# Reshaping a minibinder against an MD-2-related lipid-recognition protein

A tryptophan stood out at this site on the MD-2-related lipid-recognition protein from Mirini. Near it lay two tyrosines and a leucine-rich stretch of loop and strand, with charged residues at the rim.

Target sequence: MASYALLLPCLIAVVFASRSTSGEPIKFDNCGDTEAPRCDITNVKIDPCPEAATDEPCKIKRGNSATLTYNFTPRWAPGSGELKTRAYWASVLDLPFLGMDTDVCKYATCPIVKDQQNFYNFTLEIEKRYPAQRYNIKFRIWEDEAEPKKECCIVFKLKLT

Starting binder: QQQDDDDDDDDEMIEQIIRAIRFFIIQVEAHRDKNGGNEEEIEEYIQEFLKKLMKMLRKMRQQQ

Predicted starting complex, target first:
Amino acid sequence: MASYALLLPCLIAVVFASRSTSGEPIKFDNCGDTEAPRCDITNVKIDPCPEAATDEPCKIKRGNSATLTYNFTPRWAPGSGELKTRAYWASVLDLPFLGMDTDVCKYATCPIVKDQQNFYNFTLEIEKRYPAQRYNIKFRIWEDEAEPKKECCIVFKLKLT
Amino acid sequence: QQQDDDDDDDDEMIEQIIRAIRFFIIQVEAHRDKNGGNEEEIEEYIQEFLKKLMKMLRKMRQQQ
């Protein structure tokens, strides 16, 4: 009895500390600088997205939500200012997500450190009034628009149904 | 069939711009309908969009 009681808190902590992502990675494009990459991005996933198993855009029913996660490793040292983040409906004009907090610390672990892998977590909430069509979605993490190459940038496709 | 490749590109660009404008309007309307919609945030959003749109339209006019 006593040894079991001491092990339960540890087992619970291990379970809660385990896996924060699941499913197959989605297809994405790196929209950052390809000649001098400033950010390594891996393990891009959307939950739920059974379509990832066949390399098709994730389908999200309008009125529902889906959670985007990915690992990122910045290869520059962030300065004294905080990093920003923004998502866009990407097209001929990148239309920012209205109402999104640009404080990256809302979605990732701060401080963000050069050469240290971090985890980004954002829940997309899709309004019922959005047109049912295919979209390109861009996510950025950046320091300064004067230094646009200091960024982590991905683009992926969604289909709203 | 050959003559209107440039016209096809312009038509596609115009359709994409119209689609972007329509979605921009939908974003603003959806945000206003929520409790706590921030009119100052909406105004900044509108100004940012208009700046980008006008820049694009000027570039298209220079190609005449």
């Amino acid at each position: 009895m006593a040894s079991y009681a001491l092990l339960l808190p540890c087992l619970i902590a291990v379970v809660f500390a385990s896996r924060s992502t699941s499913g197959e990675p989605i297809k994405f494009d790196n929209c950052g600088d390809t000649e001098a990459p400033r950010c390594d991005i891996t393990n891009v996933k959307i939950d739920p997205c059974p379509e990832a198993a066949t390399d098709e855009p994730c389908k999200i029913k309008r009125g529902n939500s889906a959670t985007l996660t990915y690992n990122f490793t910045p290869r520059w040292a962030p300065g004294s200012g905080e990093l920003k983040t923004r998502a866009y409906w990407a097209s001929v004009l990148d239309l920012p997500f209205l109402g999104m907090d640009t404080d990256v610390c809302k979605y990732a672990t701060c401080p963000i450190v050069k050469d240290q892998q971090n985890f980004y977590n954002f829940t997309l909430e899709i309004e019922k009034r959005y047109p049912a069509q295919r979209y390109n979605i861009k996510f950025r993490i950046w320091e300064d628009e004067a230094e646009p190459k200091k960024e982590c940038c991905i683009v992926f496709k969604l289909k709203l149904t | 069939q050959q003559q209107d490749d440039d016209d096809d590109d312009d038509d596609e660009m115009i359709e994409q711009i119209i689609r972007a404008i329509r979605f921009f309007i939908i974003q603003v309307e959806a945000h206003r309908d929520k409790n706590g919609g921030n009119e100052e945030e909406i105004e900044e959003y509108i100004q940012e969009f208009l700046k980008k749109l006008m820049k694009m339209l000027r570039k298209m006019r220079q190609q005449q």

The 64-residue binder met the site with two helices. Below, residues numbered up to 64 belong to the binder, and those from R86 upward to the target. Each mutant was compared with the parent sequence, meaning the best design at that point. All structures and binding outcomes were computed, and none was measured.

## The edge formed by E127 through Y135

I26R/A30N altered helix 1 where I26 had rested on the target's R129, Y130 and P131, and A30 on E127 and R129. The result was a large predicted loss. N30 hydrogen-bonded to E127, but R26 touched only R129. Giving up nonpolar contact with Y130 and P131 while placing one arginine beside another probably outweighed the new bond.

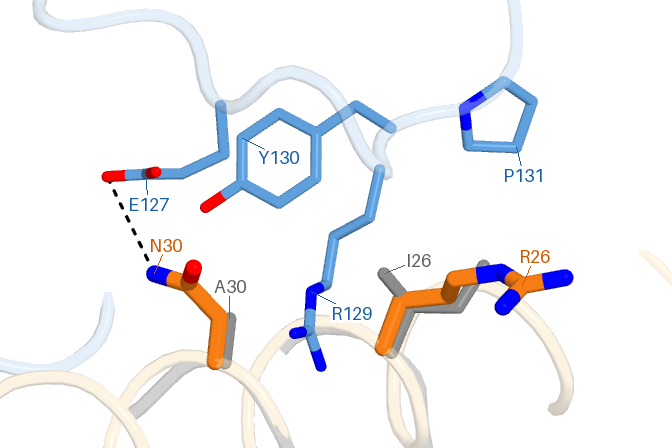
I26R/A30N beside E127, R129, Y130 and P131, with old side chains gray, new ones orange and target residues blue. Only one of the repeated predictions is pictured each time, with dashes for its possible hydrogen bonds; a bond that most other predictions lack is treated as absent in the text.

In F23I/E41G/E43R/Y45Q, the original F23 had nestled among W89, L95, Y130, P131 and Y135. On helix 2, E41 and Y45 had touched L98 and hydrogen-bonded to the backbone of G99 and P96, respectively, while E43 had no steady partner. The modelled interaction got weaker. I23 retained the phenylalanine's neighbours, but G41 lost contact, and Q45 gave up L95 and P96 while bonding to G99. The thinner coverage by helix 2 may have been responsible.

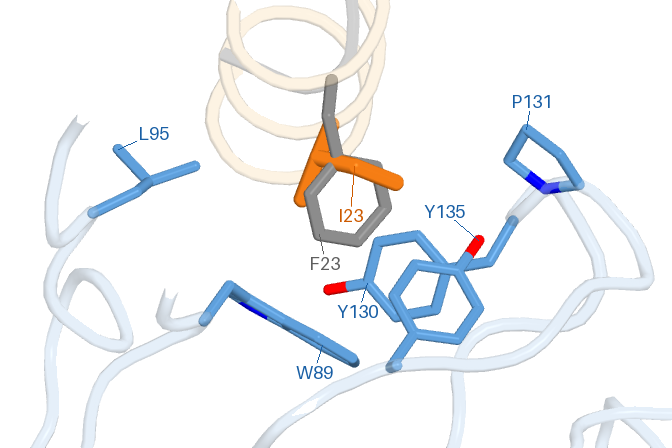
F23I among the target's W89, L95, Y130, P131 and Y135.

## The nonpolar ridge of V92, L93 and L95

Q16K/L53A replaced a helix 1 glutamine lying against V92 and a helix 2 leucine lying against L93. This mutant was predicted to bind worse. K16 still reached V92, whereas A53 only grazed L93, suggesting that alanine was too short to cover that leucine.

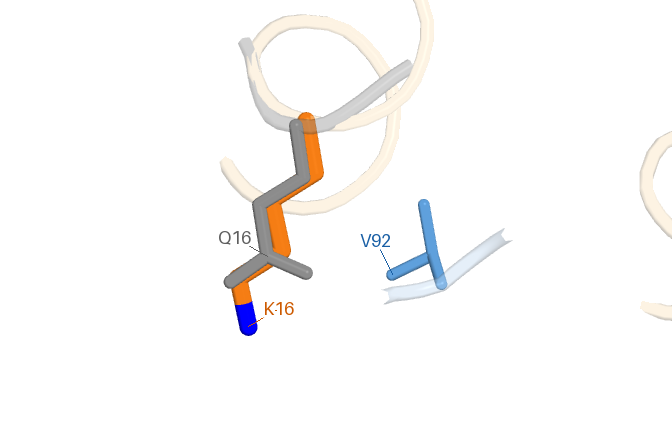
Q16K next to the target's V92.

I17G/F49W involved the same ridge, where I17 had met V92 and F49 had met L93 and L95. Predicted binding fell sharply. W49 kept both leucine contacts, but G17 scarcely reached V92. Glycine removes a side chain and tends to destabilize helices, a plausible cause, although the bulk of tryptophan could also have contributed.

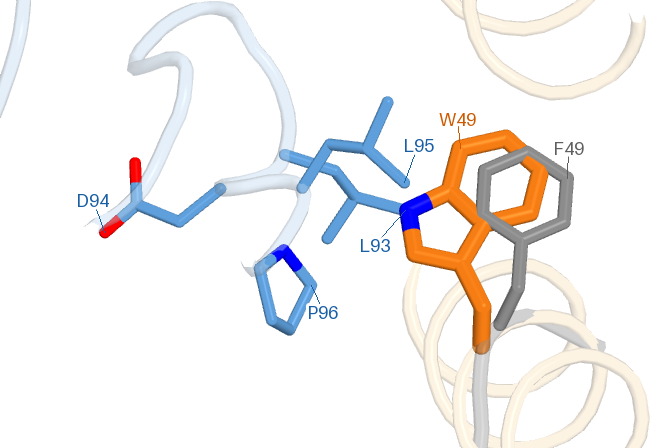
F49W beside the target's L93, D94, L95 and P96.

I14K/A20I/A30M/E40P combined two positions lacking steady target contact, 14 and 40, with A20 beside L93 and A30 beside E127 and R129. Predicted binding was about the same, and the parent sequence was kept. I20 touched L95 instead of L93 and M30 added Y130, while the salt bridge from E48 to R86 disappeared. Larger nonpolar side chains apparently fitted at both alanine sites, with gains and losses perhaps cancelling.

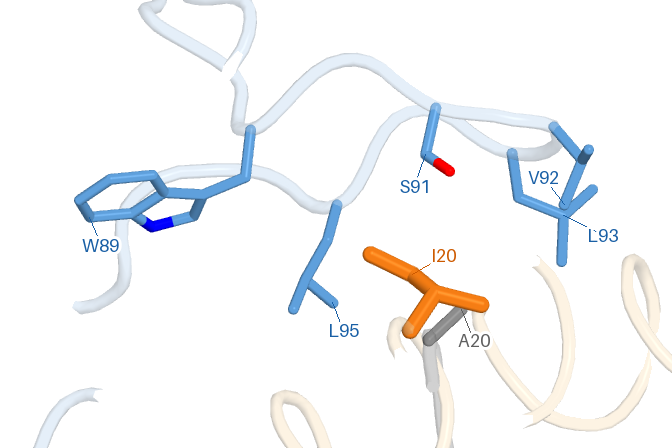
A20I near the target's W89, S91, V92, L93 and L95.

M13W/Q16W/A30D/M56F put aromatic rings at three positions that had surrounded V92, and an acid in place of the alanine by E127 and R129. The modelled interaction became much weaker. W16 added W89 and F56 preserved the methionine's contacts, but W13 hardly met V92, and D30 sat close to the negative E127. Charge repulsion was a likely contributor, though its effect was not separated from that of the rings.

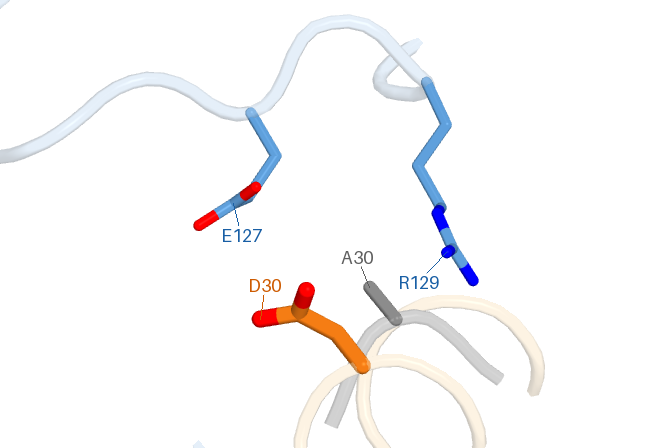
A30D with the target's E127 and R129.

## The salt bridges to R86, E127 and R129

E41D/E48M changed two glutamates of helix 2: E41 had contacted L98 and the G99 backbone, and E48 had paired with R86. A predicted loss followed. The shorter D41 lost the backbone bond and merely brushed L98, while neutral M48 could form no salt bridge. Both reach and charge may have mattered here.

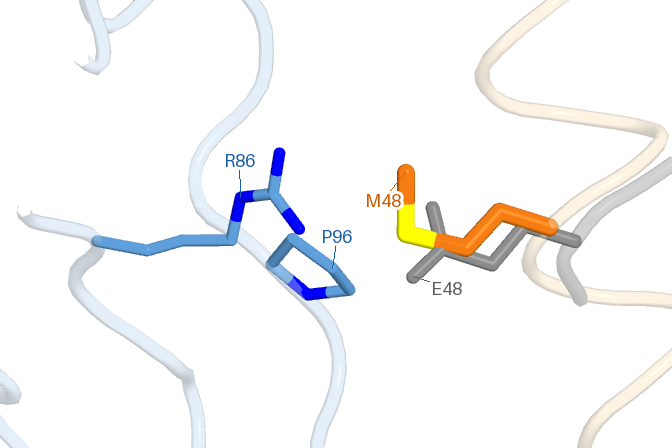
E48M near the target's R86 and P96.

I26Y/E29N/K34E/E48R replaced I26, which had lain against R129, Y130 and P131, and E29, at the fringe of R129. It also reversed the charges of K34 and E48, the partners of E127 and R86. The mutant was predicted to bind far worse. It could not be placed reliably on the target, so no new contacts could be read. Turning two attractive pairs into like-charge pairs was a reasonable suspect.

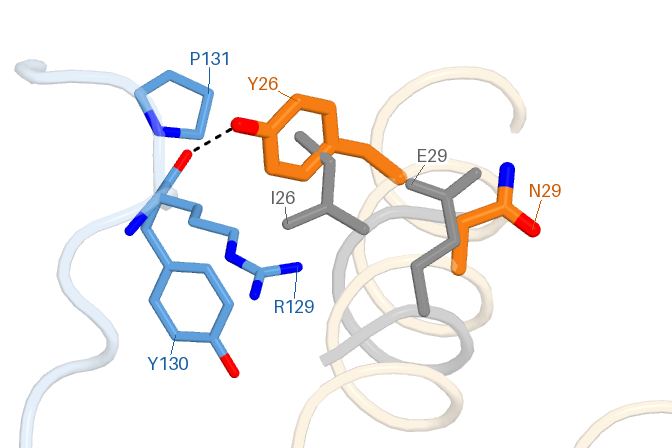
I26Y/E29N with the target's R129, Y130 and P131.

A20L/D33Q enlarged the alanine facing L93 and neutralized the aspartate paired with R129. The modelled interaction held roughly steady, and the changes were not carried forward. L20 spanned L93 and L95, and Q33 hydrogen-bonded to R129. That bond and the extra nonpolar contact may have compensated for the missing salt bridge.

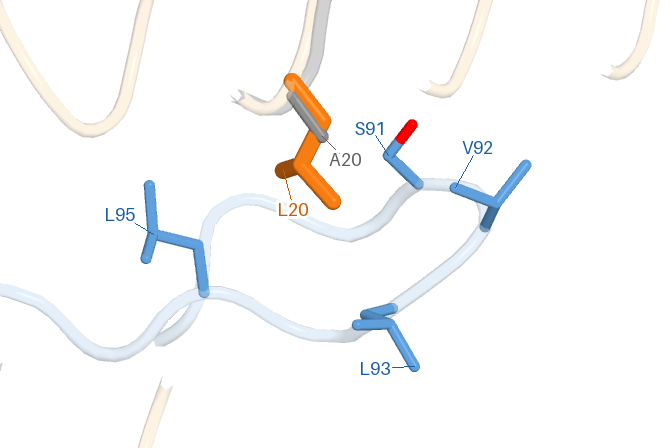
A20L beside the target's S91, V92, L93 and L95.

## Helix 2 along L95 through G99

In R19E/A20Y/E41R/Y45W, R19 had skimmed Q133, A20 had touched L93, and E41 and Y45 had together covered L95, P96, L98 and G99. Predicted binding declined. Y20 reached both L93 and L95, and R41 kept the G99 bond but left L98. W45 lay over L98 and G99, without L95 or the hydrogen bond to P96. As with Q45, losing the tyrosine's hold on P96 offered a possible explanation.

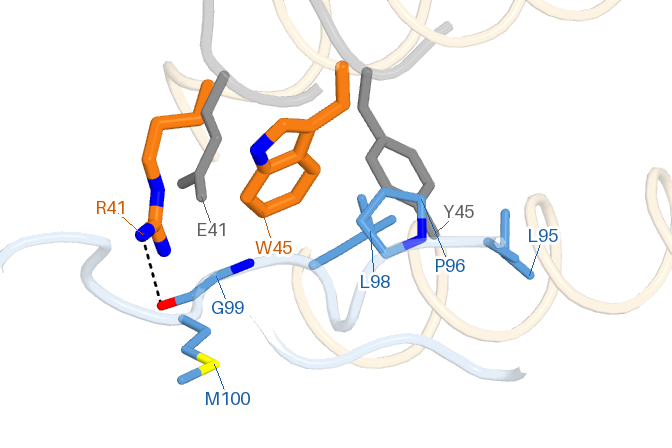
Y45W/E41R along the target's L95, P96, L98 and G99.

E48D/F49L trimmed the glutamate paired with R86 and the phenylalanine bridging L93 and L95. The modelled interaction weakened. D48 had no lasting target contact, and L49 retained only L95. Although charge and hydrophobicity were conserved, the smaller side chains seemed unable to span the same distances.

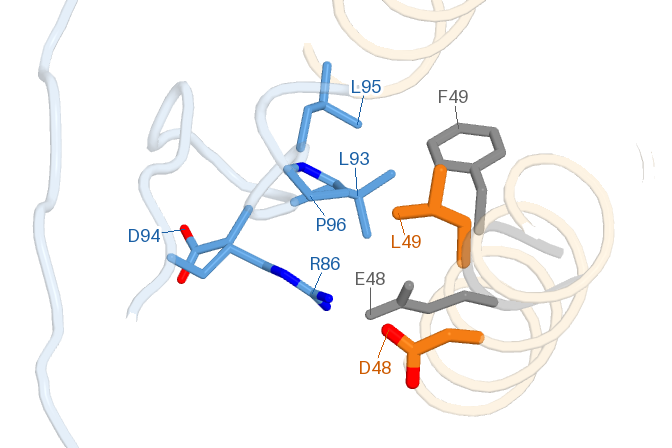
F49L/E48D with the target's R86, L93 and L95.

A30M/Y45F lengthened the alanine by E127 and R129 and removed the hydroxyl from the tyrosine that had bonded to the P96 backbone. The predicted loss was large. M30 again added Y130, while F45 stayed against P96 and L98 but lost L95 and the hydrogen bond. Because A30M had appeared in a mutant with little net effect, suspicion fell on the missing hydroxyl, although Y45F was never tried alone. A backbone carbonyl can be costly to cover without supplying a donor.

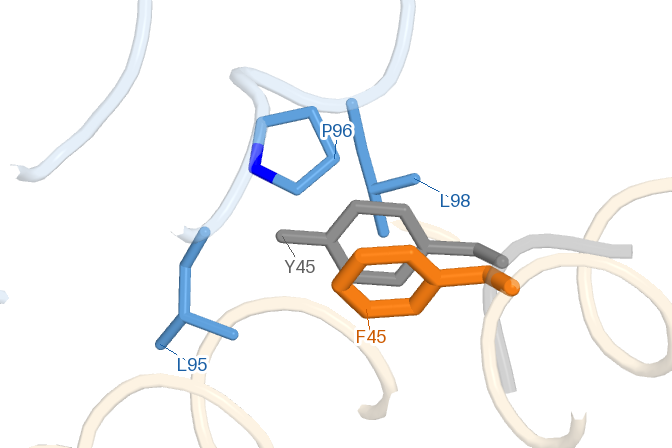
Y45F beside the target's L95, P96 and L98.

## Both helices around V92 and L93

A20Q/D33E/E41D/L53M changed two neighbours of L93, A20 and L53, along with D33 opposite R129 and E41 opposite L98 and G99. This combination was predicted to bind worse. Q20 hydrogen-bonded to the L93 backbone, and E33 and M53 kept their partners. D41, however, lost steady contact, and E48 parted from R86. Aspartate again looked too short for position 41, though it could not be assigned the whole loss.

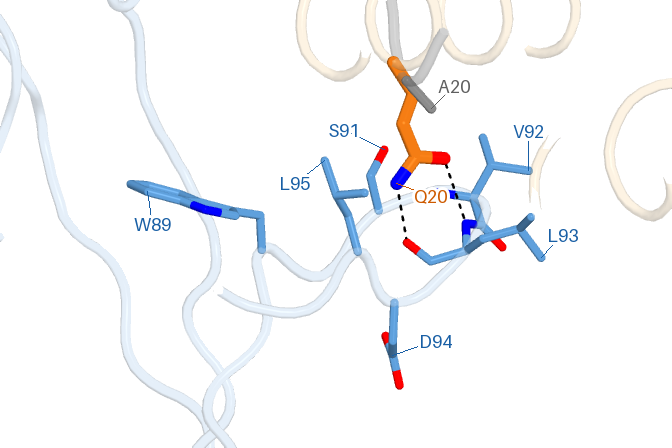
A20Q near the target's W89, V92, L93, D94 and L95.

I17R/F24L exchanged two nonpolar residues of helix 1, I17 against V92 and F24 against L95. It brought a predicted loss. L24 still met L95, but R17 found no stable partner, and M56 also lost V92. A charged side chain was probably a poor match for that valine.

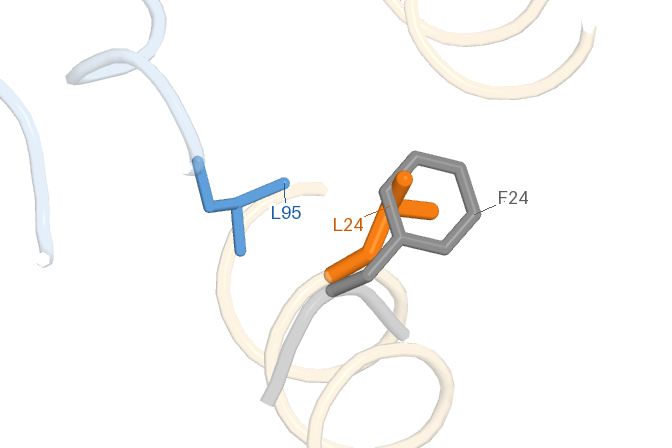
F24L next to the target's L95.

L53Y/M56A altered helix 2 where L53 had touched L93 and M56 had covered V92 and L93. Modelled binding was weaker. Y53 made no consistent contact, and A56 only skirted L93. The larger ring apparently could not replace the fit of the two aliphatic side chains.

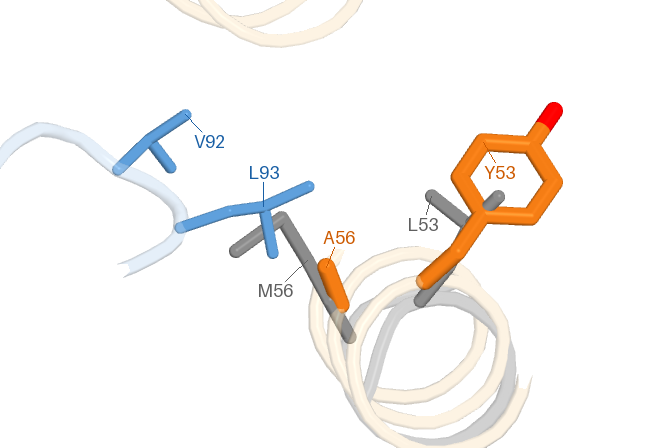
M56A/L53Y beside the target's V92 and L93.

## W89 and the neighbouring leucines

I17L/F23L placed leucines where I17 had met V92 and F23 had met W89, L95, Y130, P131 and Y135. The mutant was predicted to bind better and became the parent sequence. L17 lightly touched V92 and L93, and L23 kept all the ring's partners except P131. Nearby, Q27 traded its hydrogen bond to Y130 for bonds to W89 and the backbone of P96 and L98. A smaller residue at 23 may have let Q27 settle there. Each of those bonds had also appeared in mutants with predicted losses, however, so none alone explained the gain.

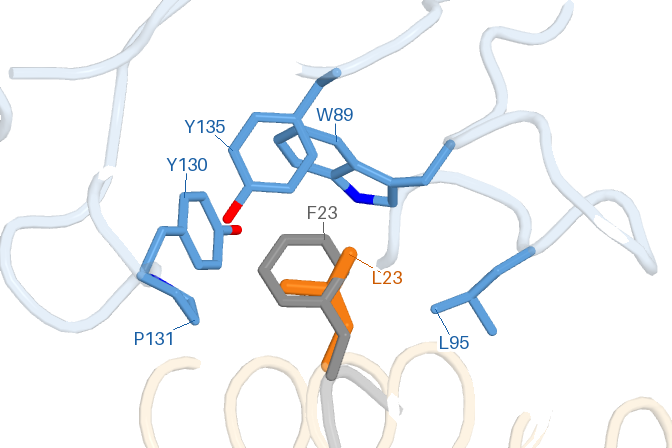
F23L among the target's W89, L95, Y130, P131 and Y135.

R19T/A20T/L50K/K52L was made in this new parent sequence, where R19 and L50 had no steady contacts, A20 only brushed S91, L93 and L95, and K52 leaned on P96. The modelled interaction got stronger, and all four changes were carried forward. T20 engaged L93 and L95, and L52 covered L93 as well as P96. T19 just reached Q133 and Y135, while K50 stayed off the target. Closer enclosure of L93 by both helices was a likely reason, although no change was isolated.

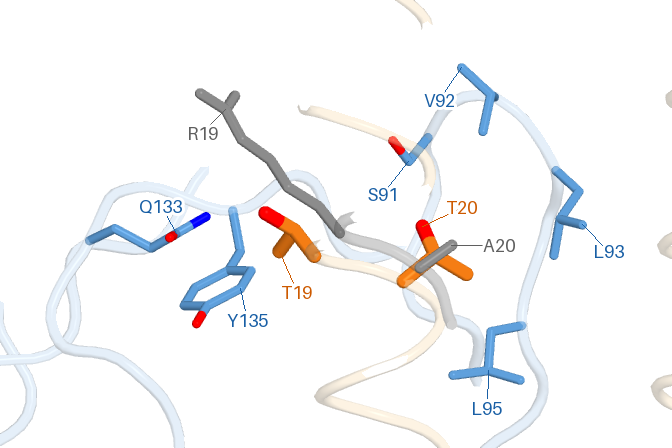
A20T/R19T near the target's L93, L95, Q133 and Y135.

L17I/H31W restored isoleucine where L17 now rested on V92 and enlarged the histidine beside L98. The outcome was a predicted loss. W31 added G99, but I17 made only glancing contact with V92, E41 left L98 and F49 left L93. The tryptophan may have crowded its neighbours, or leucine may have suited position 17 better in this background.

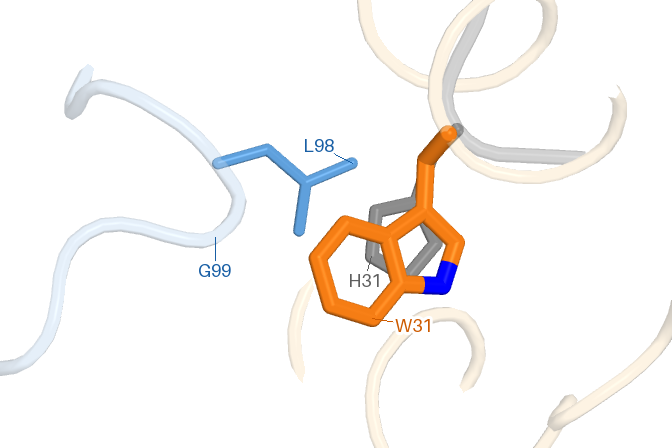
H31W beside the target's L98 and G99.

L23Y/L52V replaced the leucine among W89, Y130 and Y135 and the leucine spanning L93 and P96. Predicted binding dropped steeply. Y23 kept its aromatic neighbours and hydrogen-bonded to Q133, but Q27 lost its bond to W89 and its contact with Y130, and V52 no longer reached P96. The ring may have displaced Q27 while the shorter valine loosened the fit of helix 2.

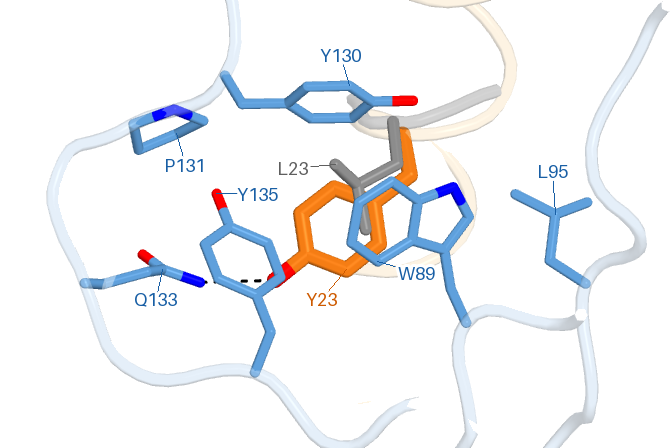
L23Y among the target's W89, Y130, Q133 and Y135.

## The whole interface

The best design overall carried I17L/R19T/A20T/F23L/L50K/K52L. It was predicted to bind better than the starting binder, and its interface was modelled with confidence.

Final binder: QQQDDDDDDDDEMIEQLITTIRLFIIQVEAHRDKNGGNEEEIEEYIQEFKKLLMKMLRKMRQQQ

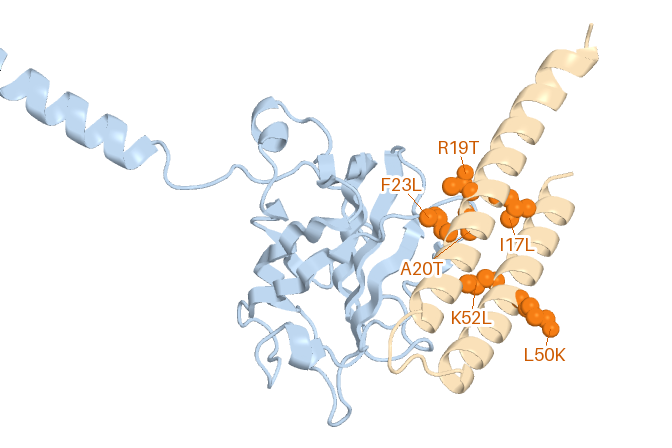
The final complex, with the target pale blue, the binder pale orange and side chains that differ from the start shown as orange spheres.

Because changes always came in groups, the preferences at single positions remained inferences. The predictions favored a largely nonpolar cradle for the target's V92, L93, L95 and P96, built from the binder's L17, T20, F24, F49, L52, L53 and M56. Against the target's aromatic residues they favored aliphatic side chains, with leucine at 23 and isoleucine at 26. They also favored hydrogen-bond donors beside this core: Q27 for W89 and the backbone of P96 and L98, and Y45 for the P96 backbone. At the rim, the preferred design had full-length glutamates at 41 and 48, reaching L98 and R86, and an acid at 33 facing R129, where glutamine also seemed tolerated.

The predictions went against mutants that put like charges near R86, E127 or R129, glycine or arginine at 17, or tyrosine at 23. They likewise disfavored those that replaced the tyrosine at 45 or shortened the side chains at 41, 48, 49, 53 and 56.